# Tuning an antibody Fv against a DUF192 domain protein

The target was a DUF192 domain-containing protein from Burkholderiaceae.

Target sequence: MRFACLKVEGRDAGISVSITQTVRERMRGLLGRDSLPAGEALLLERCGSVHTFGMRFEIDVLFLDRRERVVAIHHDVRKHRVLFNLRAVHTLEMPAGAARARGLAVGDCLVFEAAS

Starting Fv, numbered sequentially along each chain: VH: QVQLQQSGPRLVRPSQTLSLTCAISGDSISRLGSIWSWIRQSPSRGLEWLGRTEYLNYWTNYYAVSVKSRITVNPDTSRNQFTLQLNSVTPEDTALYYCARADATNGKGPGFDYWGQGTLVTVSS VL: QSALTQPASVSGSPGQSITISCTGTSSDVGDLDDVSWYQQHPDKAPKVLLYDVSERASGVSSRFSGSKSGNTASLTISGLQAEDQADYHCSSWADDERFVFGGGTKLTVL

In silico complex, binder last:
Amino acid sequence: MRFACLKVEGRDAGISVSITQTVRERMRGLLGRDSLPAGEALLLERCGSVHTFGMRFEIDVLFLDRRERVVAIHHDVRKHRVLFNLRAVHTLEMPAGAARARGLAVGDCLVFEAAS
Amino acid sequence: QVQLQQSGPRLVRPSQTLSLTCAISGDSISRLGSIWSWIRQSPSRGLEWLGRTEYLNYWTNYYAVSVKSRITVNPDTSRNQFTLQLNSVTPEDTALYYCARADATNGKGPGFDYWGQGTLVTVSS
Amino acid sequence: QSALTQPASVSGSPGQSITISCTGTSSDVGDLDDVSWYQQHPDKAPKVLLYDVSERASGVSSRFSGSKSGNTASLTISGLQAEDQADYHCSSWADDERFVFGGGTKLTVL
């Protein structure tokens, strides 16, 4: 796992992002967790699909293109779903409601700055 | 049009293995988010989900607690079908057996949207 | 001993509305946010009516609607017709990625 701070259109979103680095980390995702704390997110790099089988909570899912621009947002994704987007190169998972709370929109440019 | 066509024997002796096949047309068994289940029905127990195989870029199987020690559900991608094997059957396994599809990709919760025609299997000496 | 309980039978007259309940009887089925409903005529396979409590399947009449309150999901059939006479089943996801059906309800149209 790498760690970064999320910026949205140049603004600090106040979100700490864990970034997957291995195939195993991407396949595991948030499985086995009881929650994703407010102010945290998971970025699945080089991953254009996500499933919620085995999940214990709902999430927001954002699909990002190669330039880390938001191409789709799915709010409050329940268990037993598969989502994918043919334009997506990366997938960002957030606590349910976080995308709305932060005003994230399709077309927004995201930047993941390394945490010190 | 998605169709599920069942085949297999209708009479099985106690202690033997019940084997059924569900052939799929109009869909692919290895389509991302596809879910393939076996369900049986009897007057005393109603509808009873037995188990499934599902494809999420890899195959995963889940089985009902009541049969998990005796059941196997296998996909066969080359024939676009999936099978049920239920070992060590008893007369309590006499039922009408269905295969069914669910789809995790349509934005709704997966329910069983297509069913096979049903196969009445009798377990008797 | 299903984790979902349905009445064994309900009846109604043509043109009336009827409701069939599906109640979670154990923690295994959670909040019933993912209940599906199926119609089954004699000697036929079940046919899905609703997903996710209230989402109608393609081609299903708007006379069929669903709701939930607490640990009980409900299927409502308005404008009851003779062809609605059938068995009705609810289902839900359960613990450990398993799936369960209710016991079924026989609807008689008088």

Every structure here was predicted, and every binding outcome was inferred from those structures rather than measured.

## Mutant 1: VH R52T

VH Arg52, in CDR-H2, had no consistent contact with the target. With threonine in its place, the binder was predicted to bind less readily, so the starting Fv remained the working design. The mutant could not be placed confidently on the target. Arginine may have supported the surrounding loops, but no direct contact explained the loss.

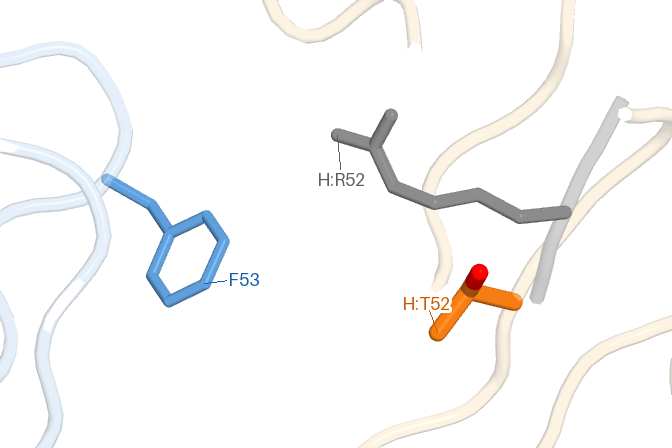
VH R52T is shown with target Phe53, with the old side chain in gray, the new one in orange and the target in blue. Each close-up shows one of several predicted models, with close polar atoms joined by dashes; only those that persist from model to model count as bonds in the text.

## Mutant 2: VH T105V

VH Thr105, in CDR-H3, rested against target Val82. When it became valine, predicted binding stayed about level, and threonine was kept. The valine lay against target Phe84 instead. Target His80 gained a hydrogen bond from VL Trp93 but lost its contact with VH Pro110, so the gains and losses may have canceled.

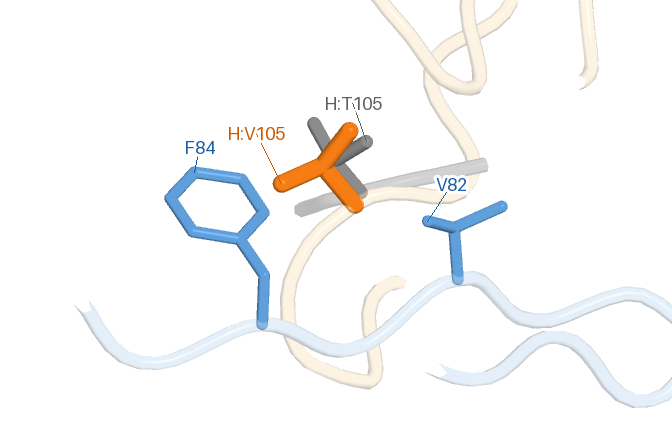
VH T105V is shown with target Val82 and Phe84.

## Mutant 3: VH G33I

VH Gly33, in CDR-H1, only grazed target Val82. The isoleucine mutant was predicted to lose a great deal of affinity and was dropped. No reliable binding mode emerged. Glycine fits tight spaces and unusual backbone angles, so a bulky, branched replacement may have distorted the loop.

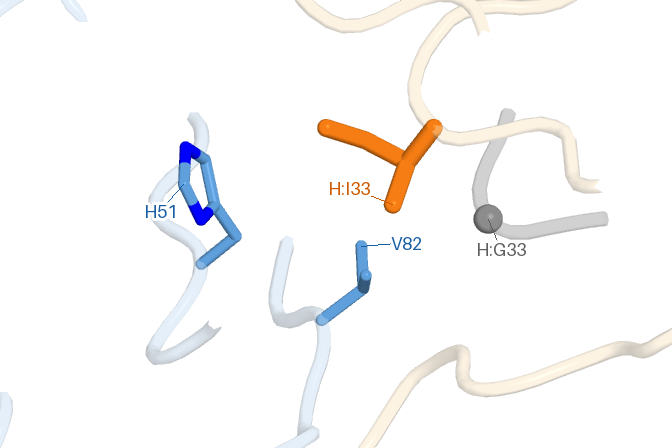
VH G33I is shown with target His51 and Val82.

## Mutant 4: VH G109A

VH Gly109, in CDR-H3, made marginal contact with target Arg81. When alanine was modeled there, the complex was destabilized, and glycine stayed. The mutant's position on the target was uncertain. Even a methyl group may have crowded this loop or restricted its turn.

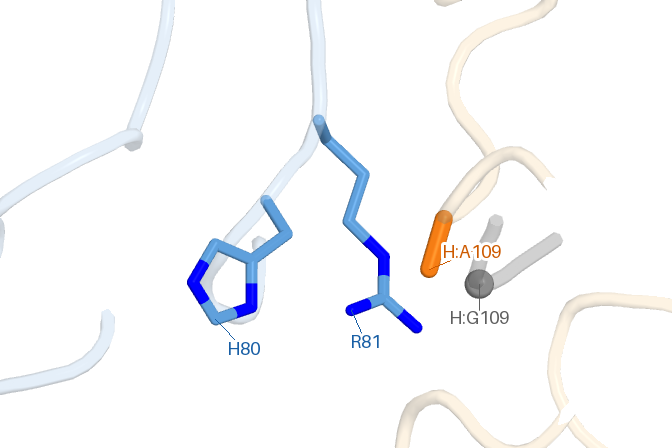
VH G109A is shown with target His80 and Arg81.

## Mutant 5: VH T105D

VH Thr105, the neighbor of target Val82, was next changed to aspartate. Predicted affinity turned out lower, and the mutation was discarded. Aspartate met target Phe84, and VH Gly107 gained a main-chain hydrogen bond with target Val82. Since valine had made a similar shift harmlessly, the likely cost was placing a charge against a hydrophobic patch.

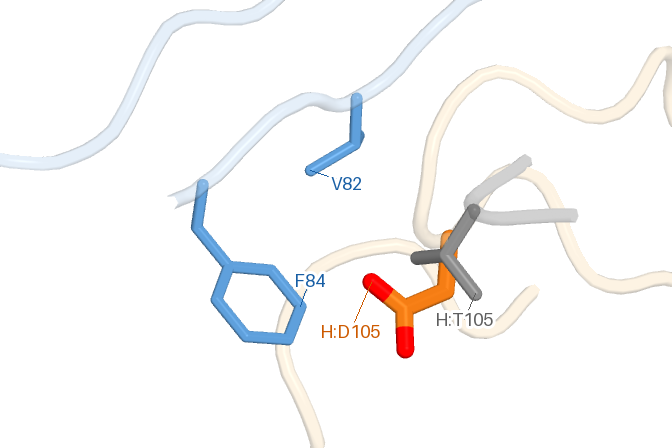
VH T105D is shown with target Val82 and Phe84.

## Mutant 6: VH L56H

VH Leu56, in CDR-H2, sat against target His51 and Phe53. With histidine there, the modeled interaction roughly kept the strength of the working design, which retained leucine. Histidine held both contacts and reached target Val82, while VH Asn57 gained a hydrogen bond to target Ser49. The cost of burying a more polar ring may have offset these additions.

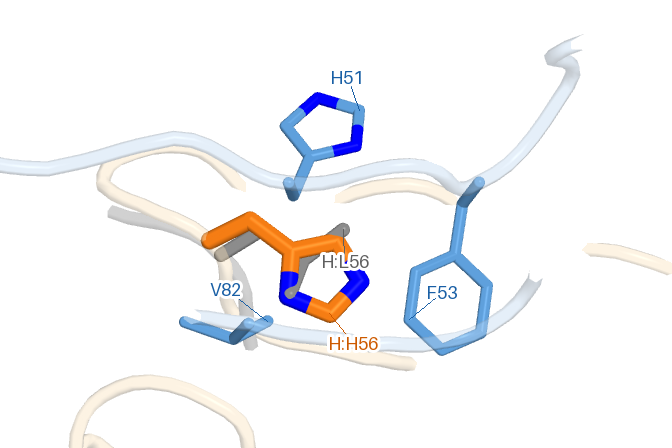
VH L56H is shown with target His51, Phe53 and Val82.

## Mutant 7: VL E97L

VL Glu97, in CDR-L3, formed hydrogen bonds with target His80 and the backbone of target Gly54. Carrying leucine instead, the binder was expected to bind less readily, so glutamate stayed.

Leucine, unable to make those bonds, found no lasting partner, and VL Asp33 lost its backbone hydrogen bond to target Arg78. A new hydrogen bond from VL Trp93 to target His80 and a salt bridge from VL Asp96 to target Lys79 apparently fell short of compensating.

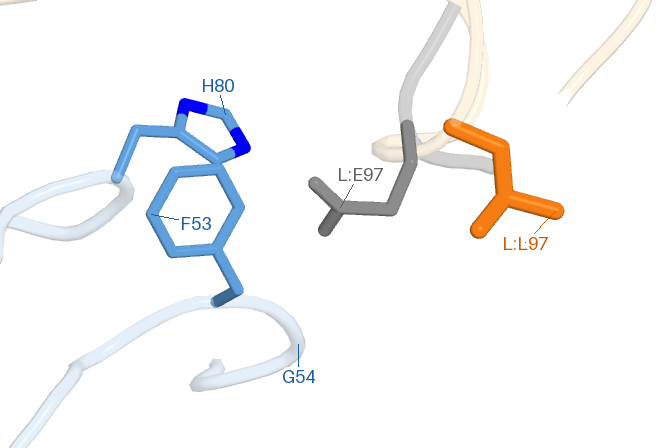
VL E97L is shown with target Phe53, Gly54 and His80.

## Mutant 8: VL E97R

The same glutamate, bonded to target Gly54 and His80, was changed to arginine. With the charge reversed, predicted binding hardly moved, and the mutation was not adopted.

Arginine also found no lasting partner, and the same Trp93 and Asp96 bonds appeared in VL. This time, however, VL Trp93 also settled against target Phe53, and VL Asp33 kept its bond. Those differences may have covered the loss of glutamate.

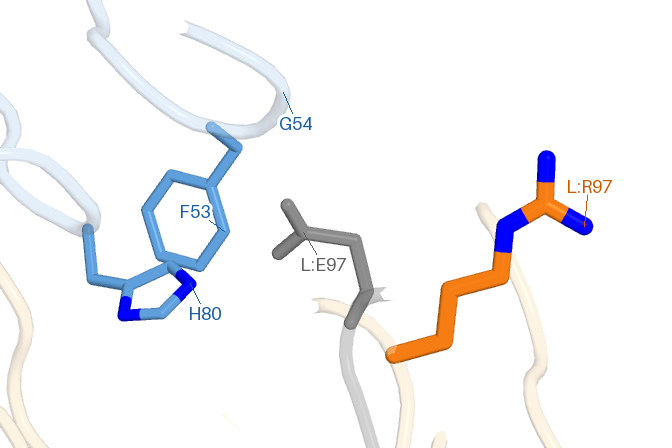
VL E97R is shown with target Phe53, Gly54 and His80.

## Mutant 9: VH I35N

VH Ile35, in CDR-H1, pressed against target Phe53. The asparagine mutant was predicted to lose affinity and was set aside. Its complex was too uncertain to reveal new contacts, but a polar amide was probably a poor substitute for a hydrocarbon beside a phenyl ring.

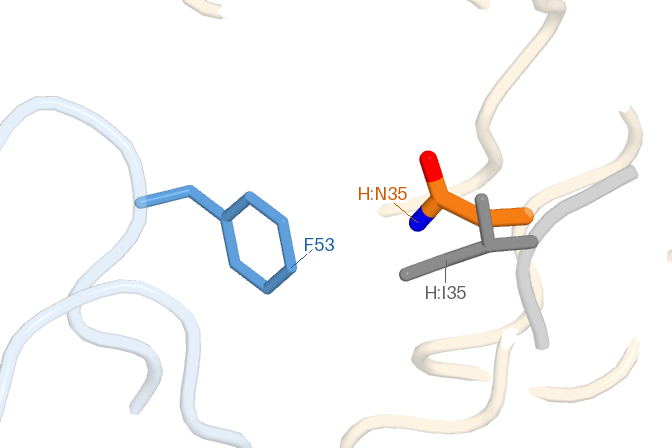
VH I35N is shown with target Phe53.

## Mutant 10: VL D95N

VL Asp95, in CDR-L3, made no persistent contact with the target. When asparagine was modeled there, the complex was stabilized, and this mutant became the working design. Asparagine did not engage the target either, so contacts did not explain the gain. Removing a charge beside VL Asp96 and Glu97 may have eased repulsion within the loop.

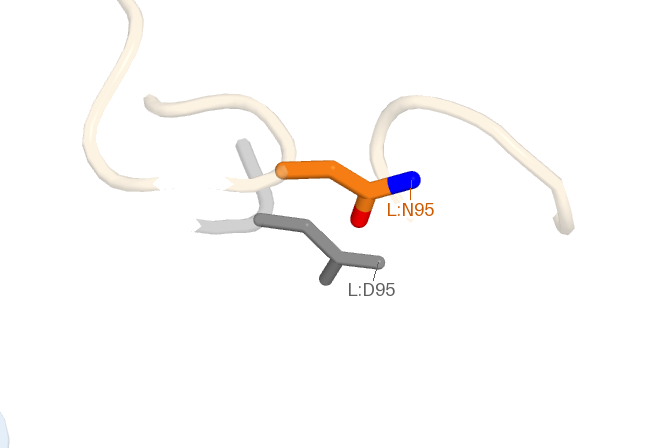
VL D95N is shown with no target residue near enough to draw.

## Mutant 11: VH E54Q

VH Glu54, in CDR-H2, lay against target Phe53. Computed affinity after the change to glutamine turned out higher, and the mutation joined VL D95N in the working design.

Glutamine kept the contact, and VL Trp93 and Glu97 now closed in on the same ring. A neutral amide sheds water more easily than a carboxylate of similar shape, which probably made it easier to enclose this hydrophobic residue.

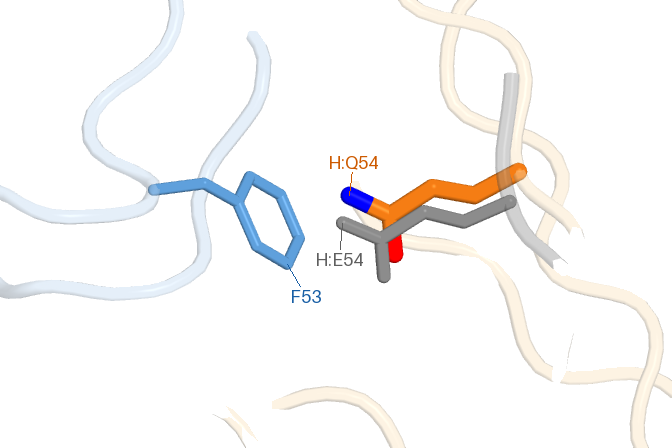
VH E54Q is shown with target Phe53.

## Mutant 12: VH L56F

VH Leu56, still touching target His51 and Phe53, was enlarged to phenylalanine. The predicted interaction was about as strong as that of the working design, so leucine stayed. The ring spread across target Ser49, Val50, His51 and Val82 but gave up Phe53, apparently an even trade.

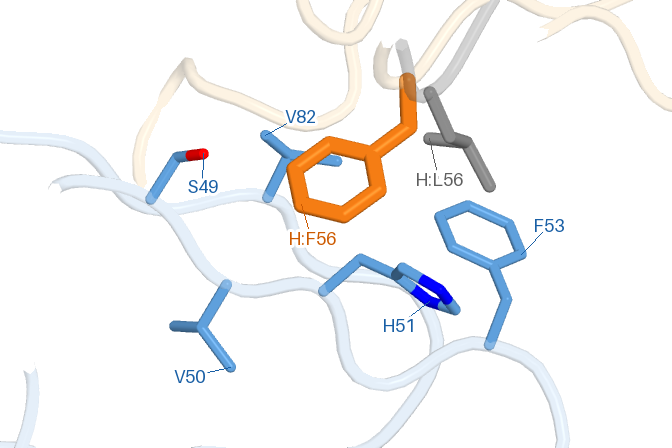
VH L56F is shown with target Ser49, Val50, His51, Phe53 and Val82.

## Mutant 13: VL E97H

VL Glu97 now leaned on target Phe53 as well as bonding to target Gly54 and His80. With histidine there, the binder was predicted to bind far less readily, and the mutation was rejected.

Histidine merely brushed target Gly54. Unlike leucine and arginine earlier, it brought no compensating contacts elsewhere, and glutamate now had more to lose. Both factors may have deepened the drop.

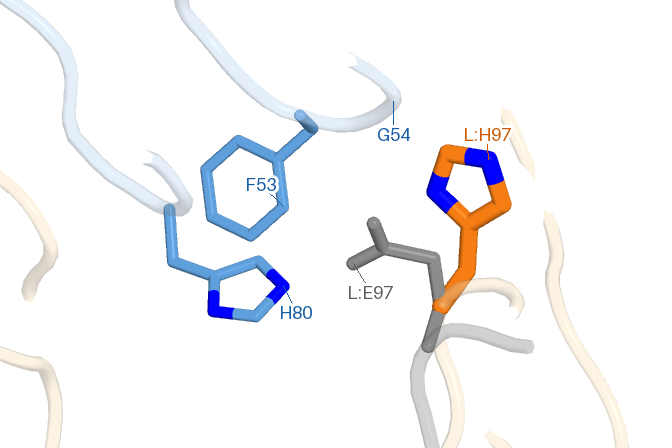
VL E97H is shown with target Phe53, Gly54 and His80.

## Mutant 14: VH K108R

VH Lys108, in CDR-H3, lay just within reach of target Arg81. When it became arginine, predicted binding went up, and the mutation entered the working design. The contact remained just as faint and offered no explanation. Arginine's broader hydrogen-bonding group might have steadied the loop.

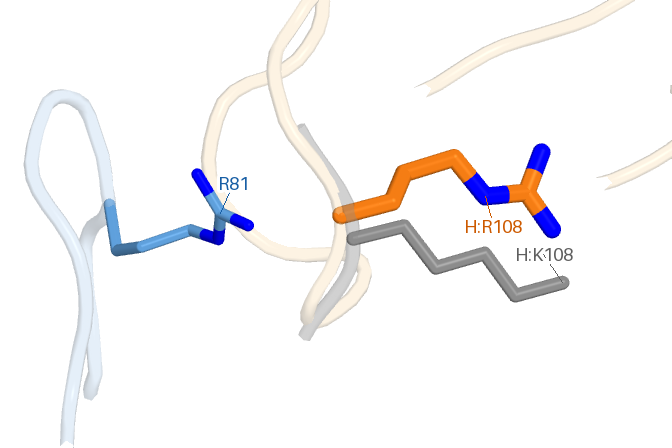
VH K108R is shown with target Arg81.

## Mutant 15: VH L56F

With VH Arg108 in place, VH Leu56 still contacted target His51 and Phe53 and was again replaced by phenylalanine. The mutant was expected to keep roughly the same affinity and was not carried forward. The ring again exchanged target Phe53 for Ser49, Val50 and Val82 while keeping His51. A new backbone hydrogen bond from VH Gly107 to target Arg81 seemed to add little.

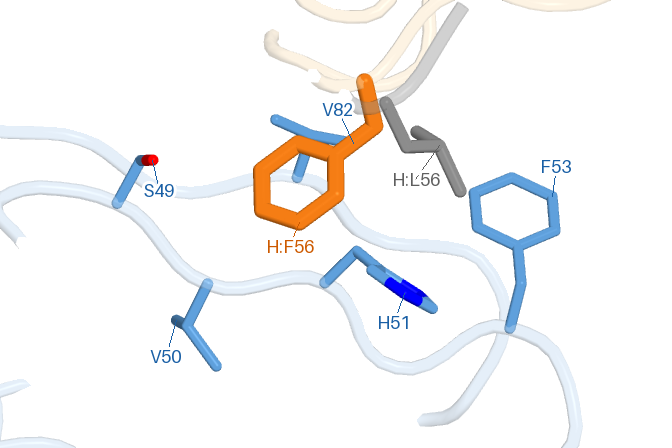
VH L56F is shown with target Ser49, Val50, His51, Phe53 and Val82.

## Mutant 16: VL R98T

VL Arg98, in CDR-L3, had no regular partner on the target. When threonine was modeled there, the stability of the complex was essentially unaffected, and arginine was retained. Threonine found no partner either. VH Gly107 gained a backbone hydrogen bond to target Arg81 while VL Glu97 slipped off target Phe53, changes that may have balanced.

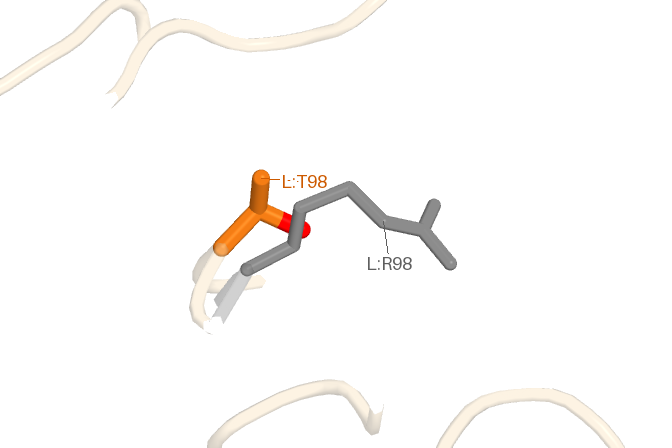
VL R98T is shown with no target residue near enough to draw.

## The final design

The best design combined VL D95N, VH E54Q and VH K108R. It was predicted to bind far better than the starting Fv, with moderate confidence in the modeled interface.

Final Fv: VH: QVQLQQSGPRLVRPSQTLSLTCAISGDSISRLGSIWSWIRQSPSRGLEWLGRTQYLNYWTNYYAVSVKSRITVNPDTSRNQFTLQLNSVTPEDTALYYCARADATNGRGPGFDYWGQGTLVTVSS VL: QSALTQPASVSGSPGQSITISCTGTSSDVGDLDDVSWYQQHPDKAPKVLLYDVSERASGVSSRFSGSKSGNTASLTISGLQAEDQADYHCSSWANDERFVFGGGTKLTVL

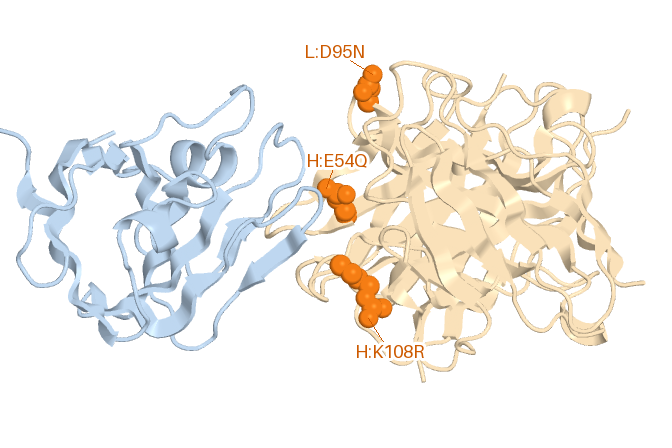
The final complex is shown with the target in pale blue, the binder in pale orange and the mutated side chains as orange spheres.

## What this target wants from a binder

The predictions favored a largely uncharged enclosure for target Phe53: hydrophobic VH Ile35, Leu56 and Ala104, neutral VH Gln54 and aromatic VL Trp93. VH position 56 also accepted histidine or phenylalanine, without benefit. Target Val82 and Phe84 were covered by VH Leu32 and Thr105, and valine served about as well as that threonine.

Polar contacts completed the site. VL Glu97 bonded to target Gly54 and His80, and none of its tested replacements improved on it. VL Asp52 formed a salt bridge with target Arg81, while VH Asn57 and Tyr58 bonded to target Ser49 and His51, respectively. The tyrosine also touched target Met27, and VH Pro110 rested on target His80. Backbone hydrogen bonds tied VH Ala104 to target Val82 and VL Asp33 to target Arg78.

The models disfavored enlarging VH Gly33 or Gly109, asparagine at VH 35, threonine at VH 52, aspartate at VH 105, and leucine or histidine at VL 97. Extra contacts alone did not ensure a gain. What the predictions favored were conservative changes: acid to amide at VH 54 and VL 95, and lysine to arginine at VH 108, the latter two at positions with little or no direct contact with the target.